User: What surface does this nanobody cover on its target, a DUF3224 domain-containing protein from Pseudonocardiaceae?

Target: MSTNSYTVTSWDEHVVAGSDTGPHYAHAHATSTYRGVIEGTASVDYLLYYDEATAHGGQRAPGYERVEGSVAGRSGTFVLRHDVAYTANGISDRFTVVPGSATGELAGLEGSGTAASANETVPYTFDYHLPEGGTDSVDPRGGA

Starting nanobody: EVQLVESGGGLVQAGGSLRLSCVASGIRIAFGVYAWYRQPPGNERDWVATIAAGGTNYADSVKGRFTVSRDNAKNTLYLQMNSLEPEDTATYYCWDIVRRIWGQGTLVTVSS

Modelled complex:
Amino acid sequence: MSTNSYTVTSWDEHVVAGSDTGPHYAHAHATSTYRGVIEGTASVDYLLYYDEATAHGGQRAPGYERVEGSVAGRSGTFVLRHDVAYTANGISDRFTVVPGSATGELAGLEGSGTAASANETVPYTFDYHLPEGGTDSVDPRGGA
Amino acid sequence: EVQLVESGGGLVQAGGSLRLSCVASGIRIAFGVYAWYRQPPGNERDWVATIAAGGTNYADSVKGRFTVSRDNAKNTLYLQMNSLEPEDTATYYCWDIVRRIWGQGTLVTVSS
Repeated sequence: MSTNSYTVTSWDEHVVAGSDTGPHYAHAHATSTYRGVIEGTASVDYLLYYDEATAHGGQRAPGYERVEGSVAGRSGTFVLRHDVAYTANGISDRFTVVPGSATGELAGLEGSGTAASANETVPYTFDYHLPEGGTDSVDPRGGA
Repeated sequence: EVQLVESGGGLVQAGGSLRLSCVASGIRIAFGVYAWYRQPPGNERDWVATIAAGGTNYADSVKGRFTVSRDNAKNTLYLQMNSLEPEDTATYYCWDIVRRIWGQGTLVTVSS
């Protein structure tokens, strides 16, 4: 059965403020391919804070990701808000669907998930709800 | 154009030492999470070591023999390999965990 995973397919990053030899932050634009309950392609924009002197380790980086594809067979687009950390154990990410961002058959999508890995392919969890609303236009199979 | 380029591989006798380098361009290694992986002939890539701002981790098979470090001024990641054994024979890769970028690899052959 399909495993919930994604793979980053490109990464472009540049310094926004500060010096690349000291504390600074950067904007990264990346693309990904999703498999599993989410199928499709995505682009994400992160703000990454870098501090070589801190013992705090991986600061959590905010990001927004636009996904184009499907959730459980229902097609549309949606935006995920990410909160990701980078540590010696790899990435650790928490993300949520931005309320009101979903389109098409995904209108009203809510959900959240996690991802963690040091590897090229990143497994994720995604707990979601697709509303039935006051209309019958929404497919009730979204959670199964 | 972010790139990682490994070097320093070669033929070494068992018990010997070798230092691998991974030079980064387009990014600063001071601020990332980097790993060394190795791929023995005919096998999958195996994790060797990871370095981040908060510390380092090592695979059990290399603990006490290998040390990962970085030189921020040279924008270079190092893997110091001591007490080499024939089973350390592999192509060694550096990996940028944040950006998902592999280097091209450098071959280490340990002869008995």

Model: It covers several strands and their neighboring loops. Its CDR3 meets target Val8, Trp11, Glu13, Tyr50 and Tyr86, its CDR1 lies around target His24, and its framework hydrogen-bonds to target Asn119 and Glu120. Numbering is sequential along each chain, not an antibody scheme. All structures and outcomes here are computed, not measured.

User: Is it correct that Val33→Tyr + Arg99→Met outperforms the starting design?

Model: No, it is predicted to underperform badly. Originally, CDR1's Val33 rests on target Thr87, while CDR3's Arg99 lies against target Trp11, forms a salt bridge with Glu13 and hydrogen-bonds to Tyr50. The variant cannot be placed reliably, so the start remains the working design.

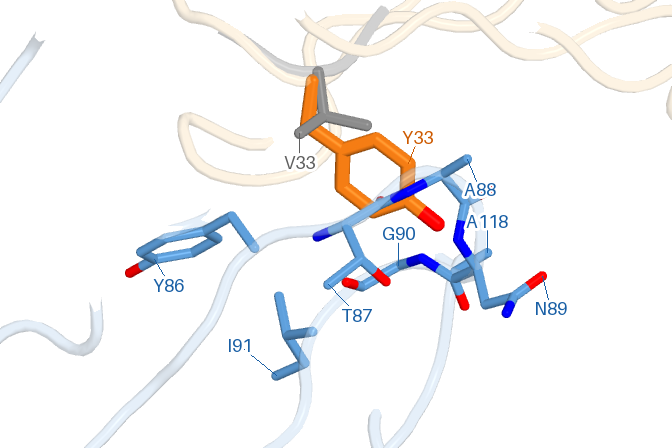
Val33→Tyr, overlaid on the earlier pose near target Tyr86 and Thr87, with the old side chain gray, the new one orange and target residues blue. Only one of the repeated predictions is pictured each time, with dashes for its possible hydrogen bonds; the text counts only contacts that most of the models share.

User: I need something at least as good as the working design. Does Phe31→Arg + Arg99→Asn + Arg100→Tyr clear that bar?

Model: No, its predicted binding falls far short. CDR1's Phe31 nestles among target Gly22, His24 and Tyr50 through Glu52, and CDR3's Arg100 touches target Val8. No dependable pose emerges, plausibly because both the phenyl ring and Arg99's salt bridge are gone.

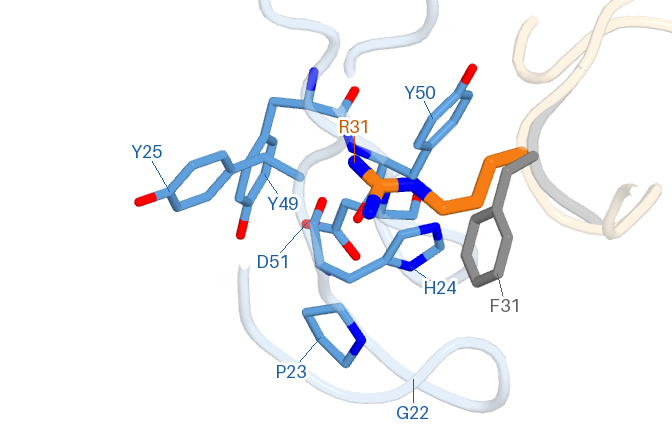
Phe31→Arg, overlaid on the earlier pose near target His24 and Tyr50.

User: How does Gly54→Phe + Arg100→Lys compare in affinity?

Model: It is predicted to fall short. CDR2's Gly54 has no steady contact to lose, and lysine keeps the positive charge beside target Val8. With the new pose uncertain, contacts do not explain the decline.

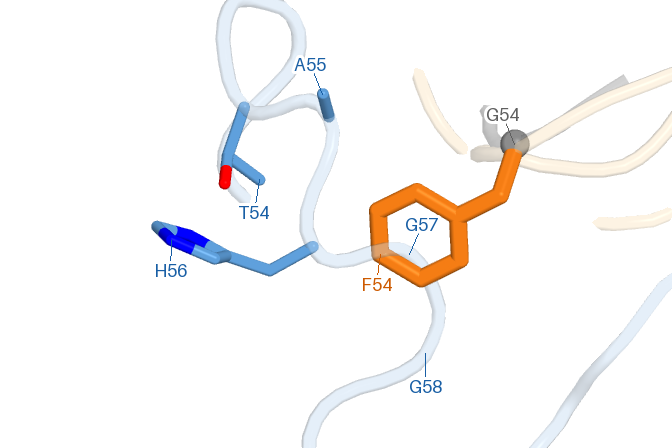
Gly54→Phe, overlaid on the earlier pose near target Ala55 and His56.

User: Would you expect Arg28→Lys + Ile97→Ala + Arg100→Lys to help?

Model: No, I expect it to hinder engagement greatly. The original residues touch target Asp20, Gly90 and Val8, respectively. Both charges survive, but the shorter side chains may fill the interface poorly; no clear pose is available to check.

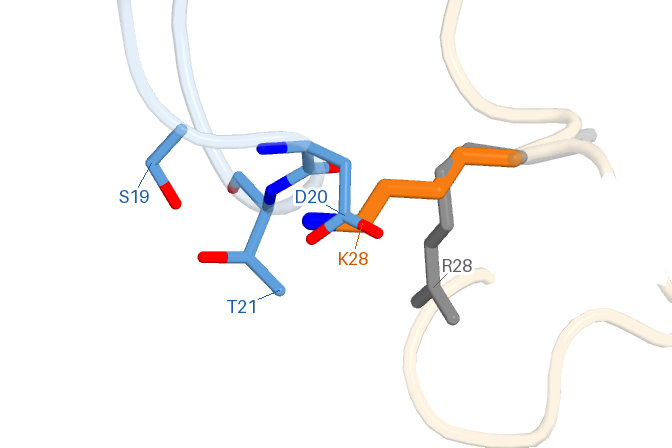
Arg28→Lys, overlaid on the earlier pose near target Asp20.

User: Does Arg28→Leu + Arg99→Gly + Arg100→Asn retain less affinity than the working design?

Model: Yes, far less in the prediction, with no settled pose. Removing three positive charges, including those beside target Asp20 and Glu13, probably suits this acidic surface poorly.

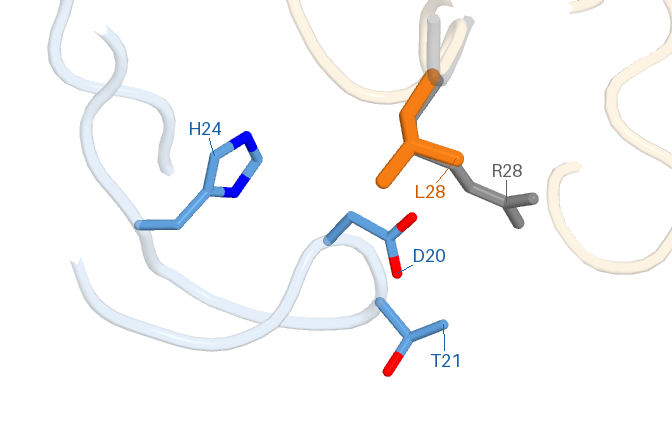
Arg28→Leu, overlaid on the earlier pose near target Asp20 and Thr21.

User: How would Val98→Ile change engagement?

Model: It strengthens predicted engagement. In CDR3, valine touches target Tyr86; isoleucine, one carbon larger, also reaches target Trp11. Spanning both aromatic rings apparently outweighs the lost contact between binder Val33 and target Thr87. Ile98 joins the working design.

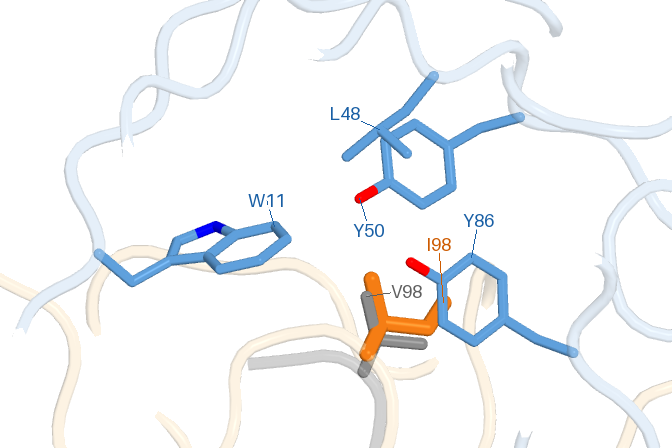
Val98→Ile beside target Trp11 and Tyr86.

User: Is it fair to say Arg99→Gln outperforms that design?

Model: No, it underperforms in the prediction. Glutamine stays against target Trp11 and hydrogen-bonds to it and Glu13, while binder Arg100 gains a hydrogen bond to target Glu120's backbone. However, the Glu13 salt bridge and Tyr50 hydrogen bond disappear, suggesting that arginine's charge and reach matter.

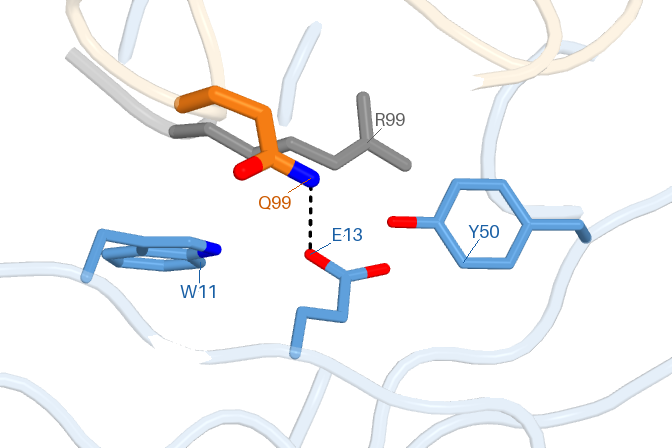
Arg99→Gln beside target Trp11, Glu13 and Tyr50.

User: Does Arg28→Asp + Phe31→Gln + Gly32→Asp at least match the working design?

Model: No, modelled binding falls far short, and the placement is unreliable. Binder Gly32 has no steady contact, but this step removes the ring against target His24 and Tyr50 and adds two acids to CDR1, which target Asp20 and Asp51 may repel.

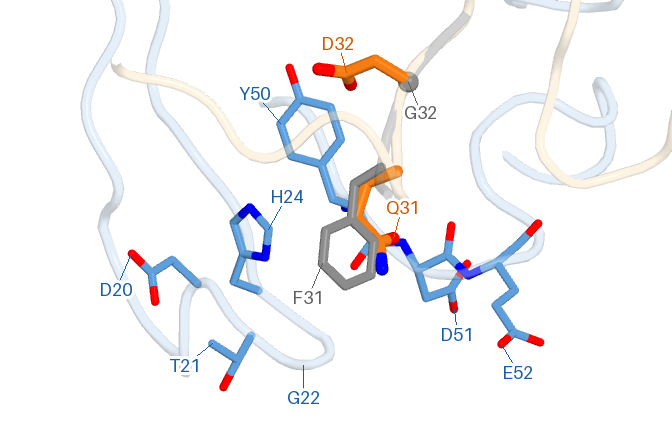
Phe31→Gln + Gly32→Asp, overlaid on the earlier pose near target His24, Tyr50 and Asp51.

User: How does Phe31→Leu + Ile97→Lys + Arg100→Ala compare?

Model: Its predicted affinity is much lower. It shrinks the side chains facing target Tyr50 and Val8 and puts a charge where isoleucine meets target Gly90. Any of these could hurt, and the new contacts are uncertain.

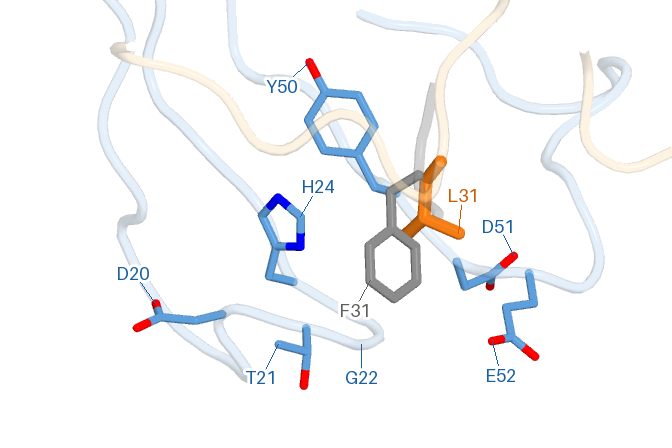
Phe31→Leu beside target Gly22, His24 and Tyr50.

User: Should Ala53→Gly + Ile97→Val + Arg99→Trp help?

Model: No, it is expected to hinder binding severely, leaving no trustworthy pose. The first two substitutions trim side chains touching target Glu52 and Gly90. Tryptophan cannot form the salt bridge to target Glu13, a likely contributor given the glutamine result.

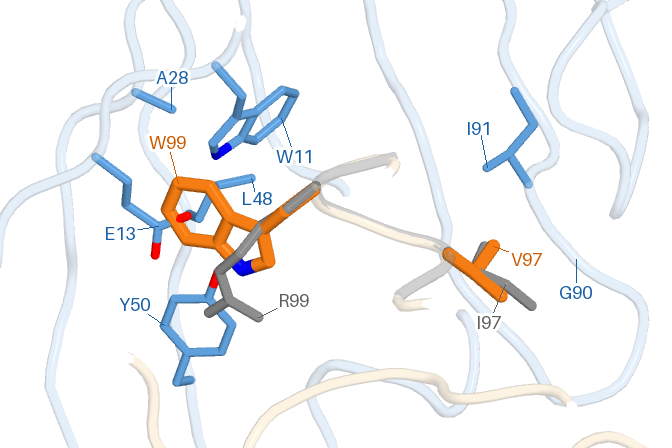
Ile97→Val + Arg99→Trp, overlaid on the earlier pose near target Trp11, Glu13 and Gly90.

User: Does Ile97→Arg + Arg100→Tyr retain less affinity?

Model: Yes, computed affinity is far lower. The old residues lean on target Gly90 and Val8, while their replacements cannot be located with confidence. A long, charged side chain may fit poorly against that glycine, though tyrosine could share the blame.

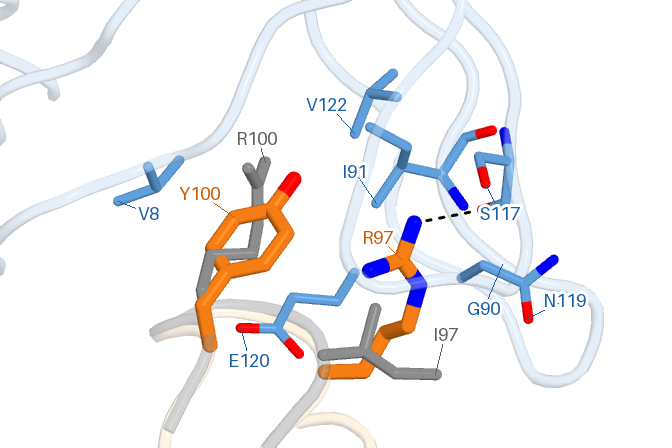
Ile97→Arg + Arg100→Tyr beside target Val8, Gly90 and Glu120.

User: What would Arg28→Tyr + Gly32→Arg + Arg100→Lys do to engagement?

Model: It sharply weakens modelled engagement. The arginines touching target Asp20 and Val8 are replaced, and CDR1 loses a flexible glycine. Without a reliable pose, the cause stays open.

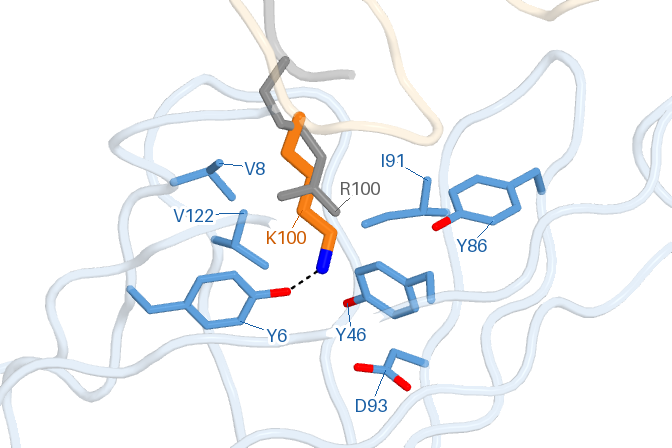
Arg100→Lys beside target Tyr6, Val8 and Asp93.

User: Is it correct that Gly54→Glu + Arg100→His outperforms the working design?

Model: Correct, it is predicted to bind better. Binder position 54 trades a backbone hydrogen bond with target His56 for contact with Thr87 and a hydrogen bond to Alanine 88's backbone. Histidine keeps target Val8 and adds Trp11, which may suit its compact ring. Binder Val33 and Ala52 also gain contact with target Thr87, while binder Trp95 loses its hydrogen bond to target Ala118. Both substitutions carry forward, and neither can take sole credit.

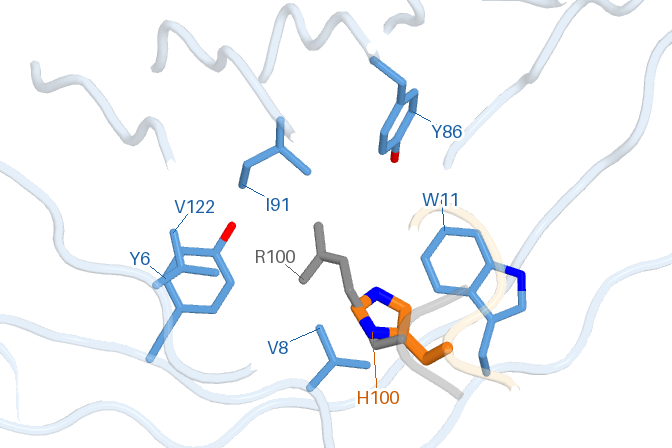
Arg100→His beside target Val8 and Trp11.

User: Does Ala53→Gly + Gly55→Asp + Ile97→Leu clear that new bar?

Model: Yes, the prediction surpasses it. Binder Ile97 only grazes target Tyr86, Gly90, Ile91 and Ala118, whereas leucine settles against Tyr86 and Gly90. In CDR2, position 53 loosens from target Ala55, Asp55 merely brushes target His56 and Ala88, and Glu54 loses both its new contacts. Leucine's closer fit may explain the gain, but it is not tested alone. All three enter the working design.

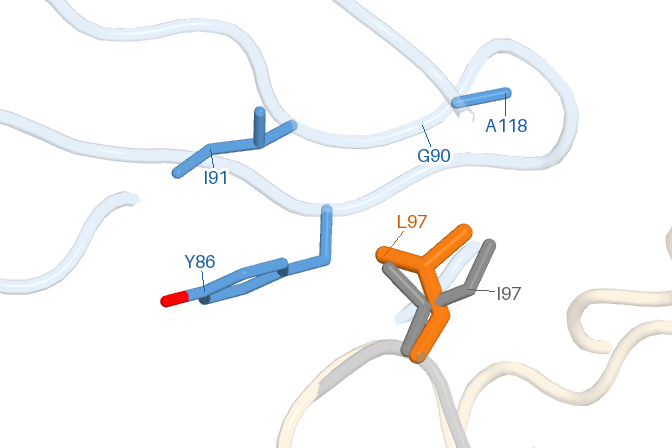
Ile97→Leu beside target Tyr86 and Gly90.

User: How does Gly53→Glu + Asp55→Asn + Ile98→Leu compare with it?

Model: It falls far short in predicted affinity. Binder Leu98 keeps target Tyr86 but loses Trp11, hinting that branching matters. Binder Glu53 only skims target Glu52 and Ala55, and Asn55 finds no steady partner. The nanobody shifts, losing CDR1 contacts with target Glu52 and Tyr86. Its N-terminus gains backbone hydrogen bonds but brings binder Glu1 near the similarly charged target Asp12.

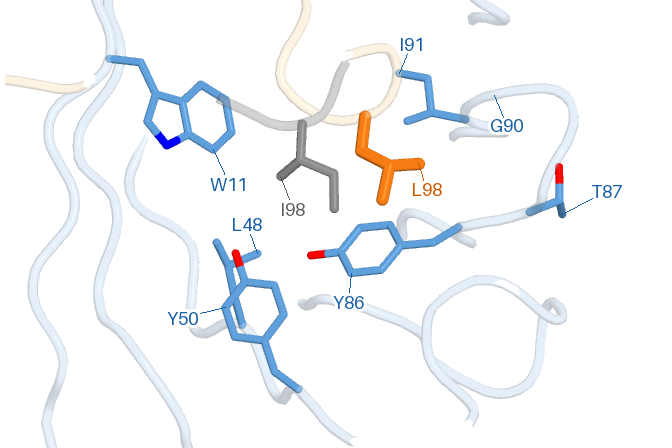
Ile98→Leu beside target Trp11 and Tyr86.

User: Would you expect Ala30→Gly + Phe31→Met + Asn57→Pro to help?

Model: No, I expect it to hinder engagement. Binder position 30 loses target Glu52, and methionine keeps target Gly22, Tyr50 and Asp51 but gives up Thr21, His24 and Glu52. In CDR2, proline stays on target Ala88 without asparagine's hydrogen bond to Asn89. New contacts from binder Arg28 and Asp55 apparently cannot compensate.

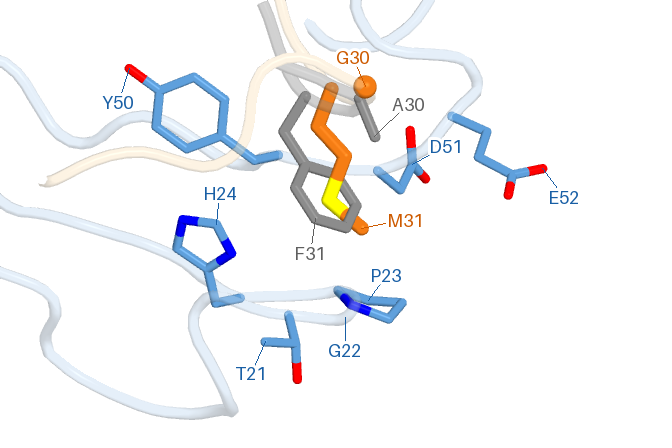
Ala30→Gly + Phe31→Met beside target His24, Tyr50 and Glu52.

User: Does Leu97→Glu retain less affinity than the working design?

Model: Yes, it is predicted to retain far less. Glutamate still touches target Gly90 and hydrogen-bonds to its backbone, but loses Tyr86. The pose shifts, bringing the binder's N-terminus onto target Trp11 and Asp12 while contacts with target Glu52 and Ala118 break. This spot seems to prefer a nonpolar side chain.

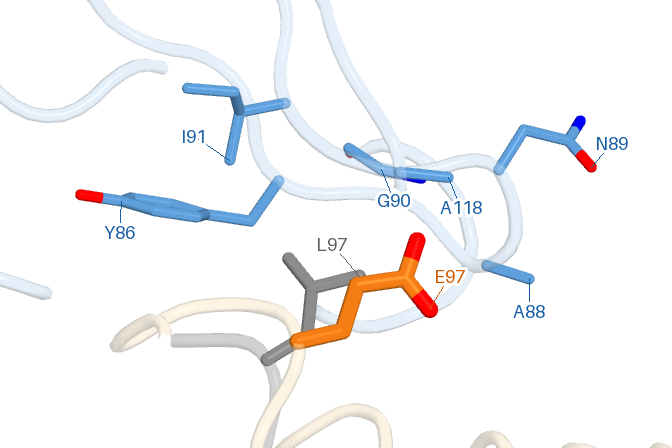
Leu97→Glu beside target Tyr86 and Gly90.

User: How would Thr50→Phe + Asp55→Leu + Ile98→Met change engagement?

Model: It greatly weakens predicted engagement, with no convincing pose. Binder Thr50 rests on target Ala88 and Asp55 lies nearby, so bulkier residues may crowd that loop. Flexible methionine may also span target Trp11 and Tyr86 less well than isoleucine.

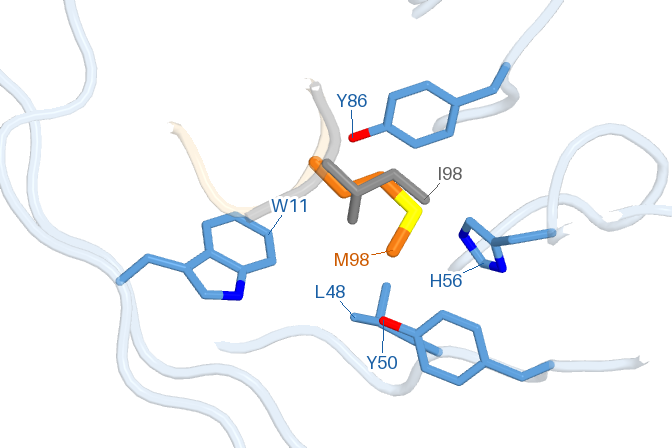
Ile98→Met beside target Trp11, Leu48 and Tyr86.

User: Which design comes out best overall?

Model: The one carrying Ala53→Gly + Gly54→Glu + Gly55→Asp + Ile97→Leu + Val98→Ile + Arg100→His. It is predicted to bind far better than the start, with moderate confidence in its interface.

Final design: EVQLVESGGGLVQAGGSLRLSCVASGIRIAFGVYAWYRQPPGNERDWVATIAGEDTNYADSVKGRFTVSRDNAKNTLYLQMNSLEPEDTATYYCWDLIRHIWGQGTLVTVSS

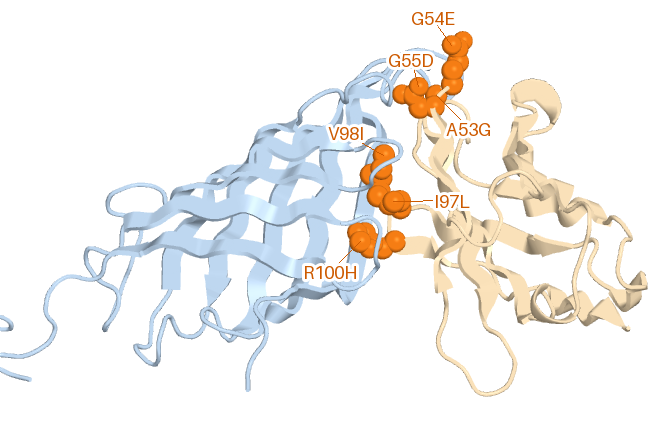
The final complex, with the target pale blue, the binder pale orange and side chains that differ from the start as orange spheres.

User: What does this target want from a binder?

Model: The predictions favor a CDR3 with nonpolar Leu97 against target Tyr86 and Gly90, Ile98 spanning target Trp11 and Tyr86, and Arg99 pairing with target Glu13. Single substitutions give direct evidence at these three positions.

Combined steps suggest, less firmly, an aromatic Phe31 against target His24 and Tyr50, a compact His100 on target Val8 and Trp11, and Asn57 hydrogen-bonding to target Asn89. Binder Tyr37, Trp95 and Trp102 hold the target's Ala118 to Glu120 loop, though no step varies them.

The predictions argue against a charge at binder position 97 or a neutral residue at 99 and, more tentatively, against replacing Phe31, reshaping Ile98 or adding acids to CDR1.